# Editing a minibinder against a Psychrosphaera glutathione S-transferase family protein

Our target, a glutathione S-transferase family protein from unclassified Psychrosphaera: MKLYGSTTSPFVRRLRLLLVQSDYQFVPFNIFGNDRDTIKKTNPTLKVPIFEDVIDGRTQQIFDSGNVFRYLYQKFEIQPLSVKEQNDLSVIDACCDSLVNMMILTRSGVEVNKDKLYFNIQRERQLSSFEYLEDQIAQGEFSNWRYPSIALLATVEWANFRSLFDFTGYPNIQRFIKDNSTQPGVLETAPKD

Our starting binder, 63 residues long: NEFAELLEKFFDNPGSMTPEERRKLADALQEQLEFFAKSPDAEEREAAAELFGGLLEQLAKAQ

The binder's third helix lies across the site, meeting the target's hydrophobic F32, I104 and L105, polar S6 and T8, and positively charged R107 and R162. Its second helix reaches target S108, and its first rests against target V110 and Y118.

Every structure and outcome here is computed, and none is measured. Each mutant carries edits to the binder and is compared with the running best.

## F36H + A47F

The binder with F36H + A47F is predicted to outbind the starting design by a wide margin. A47 touched only target I104, whereas F47 spreads across target P10, F11, V100, I104 and W158, plausibly filling a hydrophobic pocket. H36 stays against target R107 and adds a hydrogen bond to S108. We can't divide the credit, and both edits enter the running best.

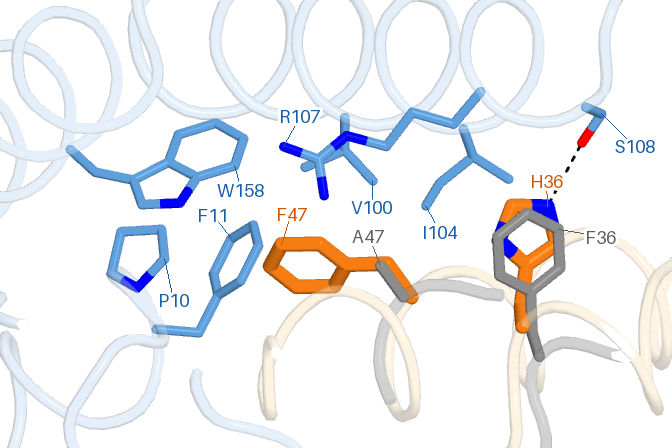
A47F and F36H with target P10, F11, I104, S108 and W158, showing old side chains in gray, new ones in orange and target residues in blue. Each close-up shows one of several predicted models, with close polar atoms joined by dashes; only those that persist from model to model count as bonds in the text.

## R45K + F52D

If we introduce R45K + F52D, predicted binding weakens sharply. K45 still meets target F32 but loses arginine's hydrogen bond to N30. F52 covered target I104 and L105, while D52 only grazes I104. Putting a charge beside that greasy surface is probably costly.

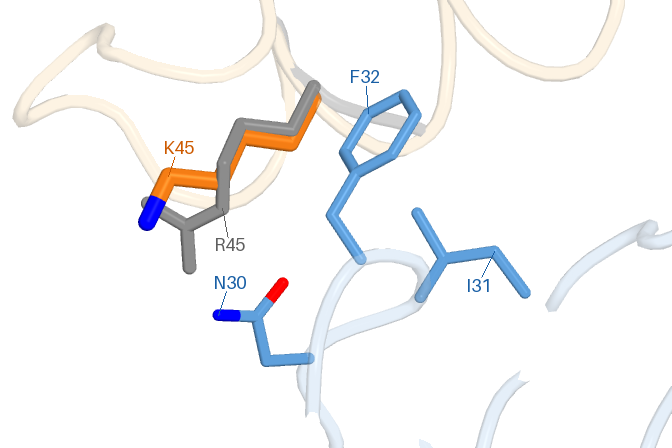
R45K with target N30, I31 and F32.

## E8R + D41S

I'd call E8R + D41S a predicted loser. R8 turns a salt bridge with target K116 into a meeting of positive charges, a likely penalty. S41 replaces aspartate's salt bridges to target R107 and R162 with hydrogen bonds.

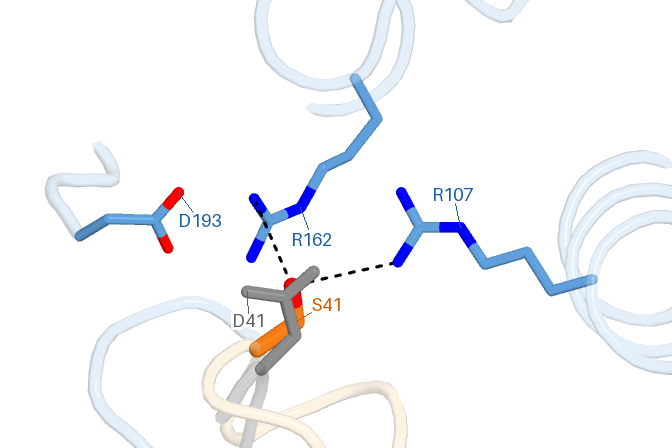
D41S with target R107, R162 and D193.

## A4G + E44A

For A4G + E44A, the prediction is essentially no effect. G4 nearly loses touch with target V110, and A44 gives up the salt bridge to target R107 and most contact with I104. Those interactions look dispensable here, but the running best stays as it is.

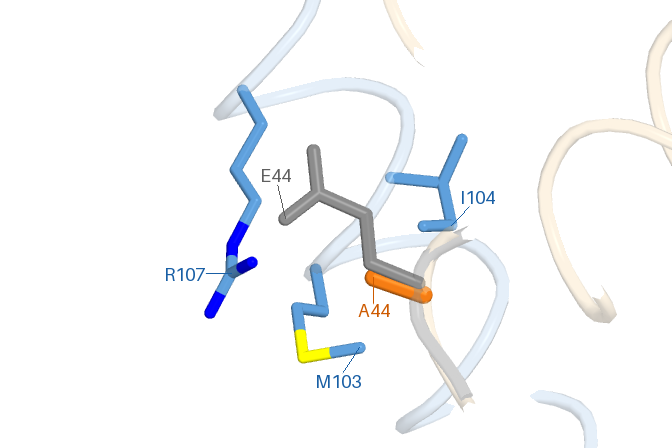
E44A with target M103, I104 and R107.

## E8Y + A48R

The binder with E8Y + A48R is predicted to fall far short of the running best. Previously, E8 paired with target K116 and A48 sat against target I104. The mutant cannot be placed reliably, so its contacts are unknown. Arginine may be too bulky for alanine's spot, but that is a guess.

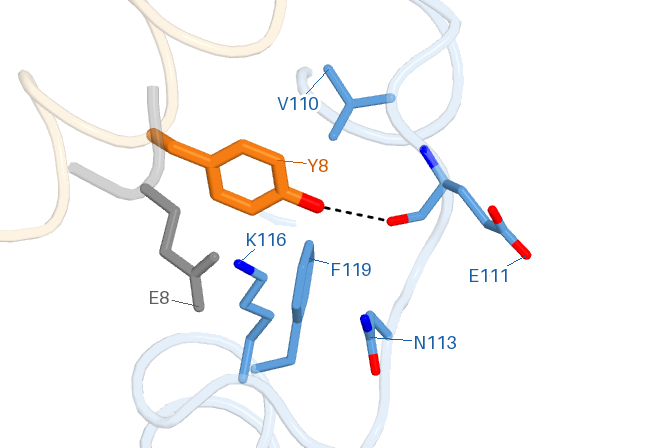
E8Y with target V110, K116 and F119.

## E8Q + R45N

With E8Q + R45N, binding is expected to stay about the same. Q8 loses the salt bridge but still leans on target K116. N45, like arginine, hydrogen-bonds to target N30 and touches F32. Neither charge seems essential, though we adopt neither edit.

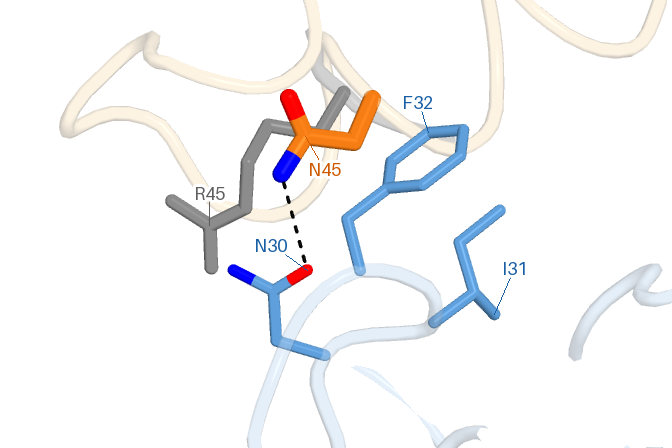
R45N with target N30, I31 and F32.

## H36M + E43T

I'd call H36M + E43T a heavy loss in predicted binding. M36 keeps contact with target R107 but drops the hydrogen bond to S108. T43 hydrogen-bonds along the target's S6 to S9 loop, yet loses glutamate's hydrogen bond to W158 and salt bridge to R162. Threonine is probably too short to span the site.

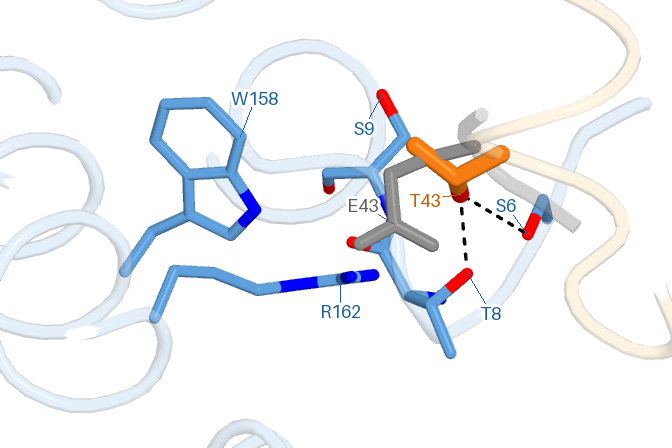
E43T with target S6, T8, S9, W158 and R162.

## H36F + L51F

The computed verdict on H36F + L51F is unfavorable. With phenylalanine back at 36, both that position and binder Q32 lose their hydrogen bonds to target S108. F51 meets target N101, I104 and L105 just as leucine did, so the bigger ring finds no new partner.

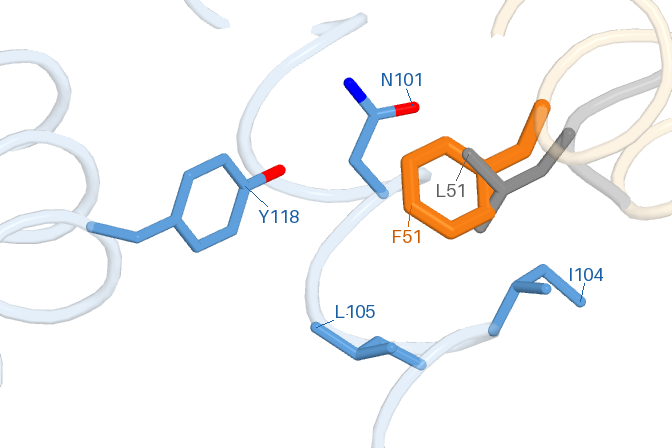
L51F with target N101, I104, L105 and Y118.

## E44D + L51A

The binder with E44D + L51A is predicted to underperform the running best badly. D44 retains the salt bridge to target R107 but leaves I104. A51 only brushes target N101 and I104 and no longer reaches L105. I suspect this uncovers hydrophobic surface that leucine buried.

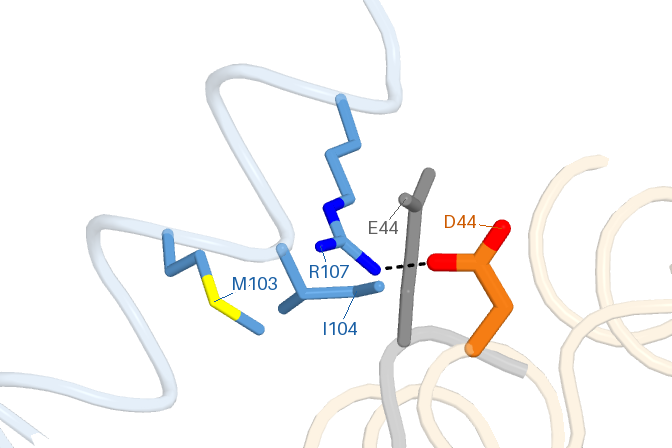
E44D with target M103, I104 and R107.

## A37V + E46Y

If we make A37V + E46Y, modelled binding drops steeply. V37 touches target F32, as alanine did. Y46 trades glutamate's hydrogen bonds with target S6 for others to the backbone of F29 and I31, and lies against I31 and F32. The broader contact doesn't explain the drop, though losing the bonds to S6 might.

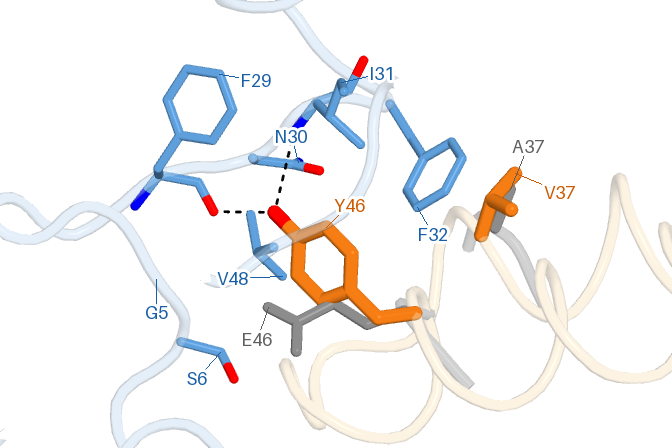
E46Y and A37V with target S6, F29, I31, F32 and V48.

## H36I + E43D

I'd rate H36I + E43D far weaker in predicted binding. I36 scarcely reaches target S108 and cannot hydrogen-bond through its side chain. D43 keeps its links to target W158 and R162 but loses the side-chain hydrogen bond to T8 and contact with S9. Again, length may matter at 43, though 36 changes too.

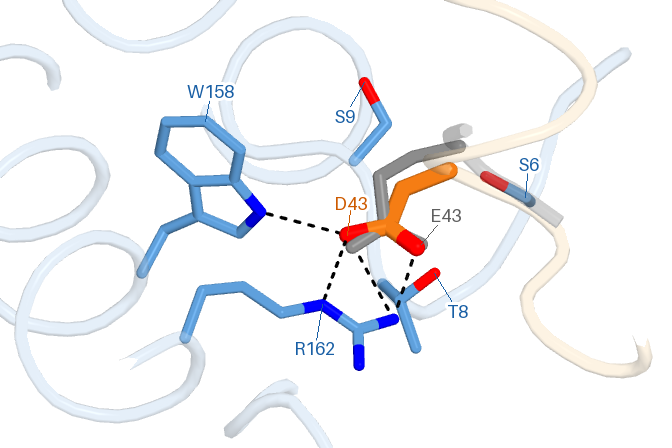
E43D with target T8, S9, W158 and R162.

## D41V + A42S

For D41V + A42S, the prediction is favorable. V41 makes little contact, surrendering salt bridges to target R107 and R162 but also removing a negative charge near target D193. Where A42 hardly touched the target, S42 hydrogen-bonds to the backbone of its T7. The new bond or the relieved repulsion could be responsible, and both edits join the running best.

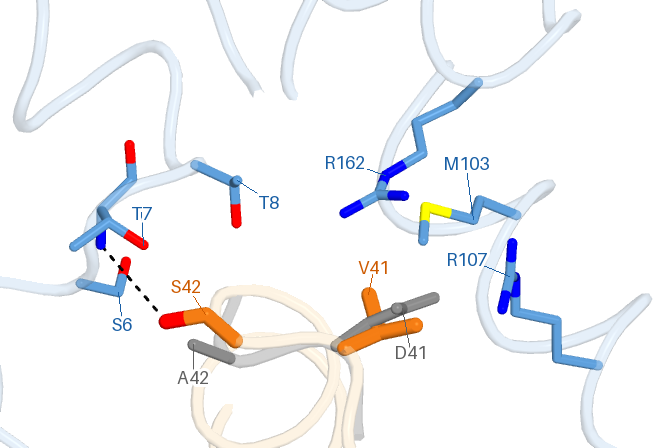
D41V and A42S with target T7, R107, R162 and D193.

## E44D + L51F

The binder with E44D + L51F is predicted to trail the new running best by a long way. D44 preserves the salt bridge to target R107, but F51 loses leucine's contact with target I104. Binder S42 also lets go of target T7, and binder F52 of target L105. Perhaps the helix sits less well.

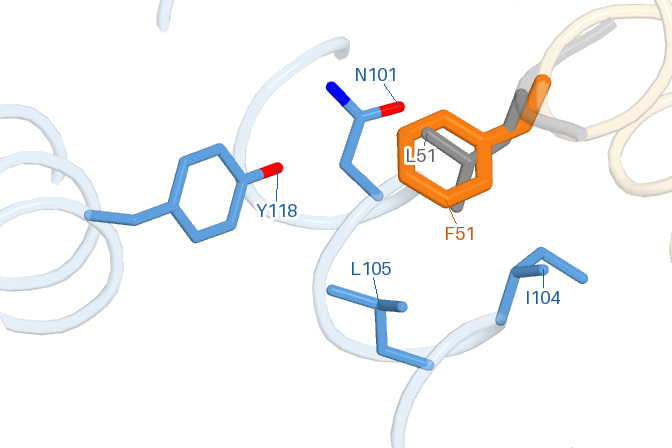
L51F with target N101, I104, L105 and Y118.

## F3N + H36Y

With F3N + H36Y, expected binding weakens greatly. N3 abandons phenylalanine's contact with target V110, which binder A4 also loses. Y36 swaps histidine's hydrogen bond to target S108 for bonds to the backbone of I104 and S108, and the link from binder S42 to target T7 disappears. A loosened first helix may contribute.

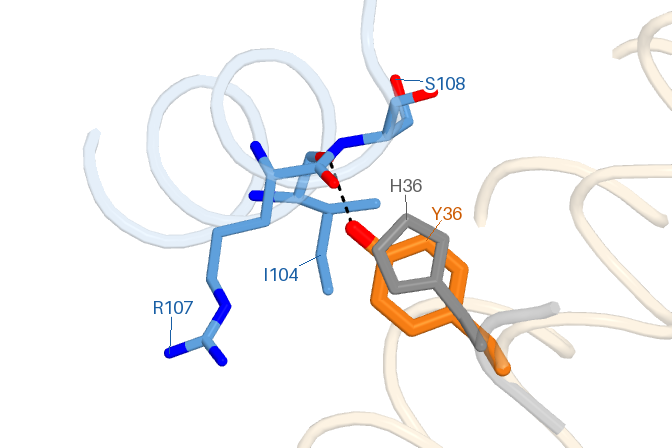
H36Y with target I104, R107 and S108.

## V41D + A49Y

I'd call V41D + A49Y a loser for predicted binding. D41 restores the salt bridges to target R107 and R162, along with the like-charge approach to D193. Y49 meets only target F32, as alanine did. Either the returning charge or the added bulk could be the cost.

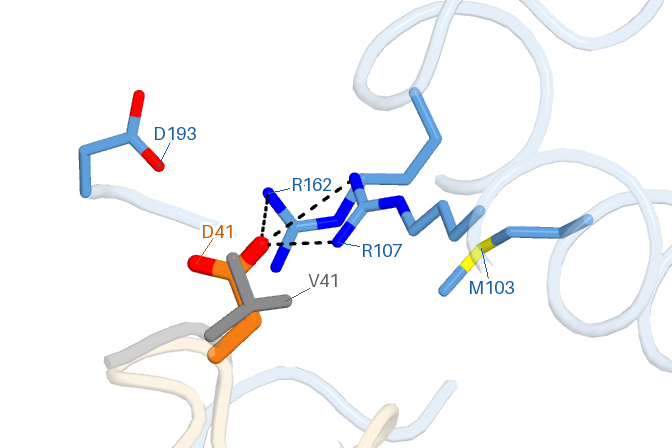
V41D with target R107, R162 and D193.

## What this target wants

The best design overall carries F36H + D41V + A42S + A47F. Its predicted interface is confident, and its predicted binding is far better than the start's.

Its sequence: NEFAELLEKFFDNPGSMTPEERRKLADALQEQLEFHAKSPVSEEREFAAELFGGLLEQLAKAQ

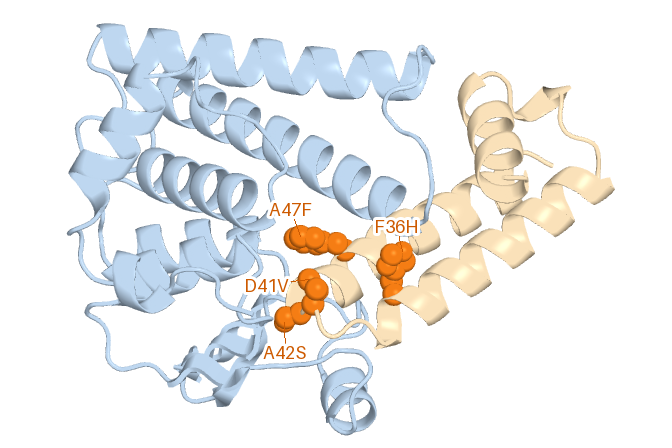
The whole final complex, with the target in pale blue, the binder in pale orange and side chains that differ from the start as orange spheres.

Because edits come in pairs, my advice on single positions is inference. The predictions favor a hydrophobic center on the binder's third helix: an aromatic ring at 47 in the pocket by target F11 and W158, with leucine at 51 and phenylalanine at 52 over target I104 and L105. Binder F3 covers target V110 at the edge.

Around that center, they favor well-fitted polar groups: binder H36 for target S108, S42 for the target's T7 backbone, E43 spanning target T8, W158 and R162, and E46 for target S6. Binder positions 8, 41, 44 and 45 can apparently do without a charge, although both mutants with aspartate at 44 fare poorly.

The predictions argue against shortening binder E43, replacing H36, resizing L51, adding bulk at 46, 48 or 49, and placing charge against the hydrophobic patch or a positive side chain beside target K116.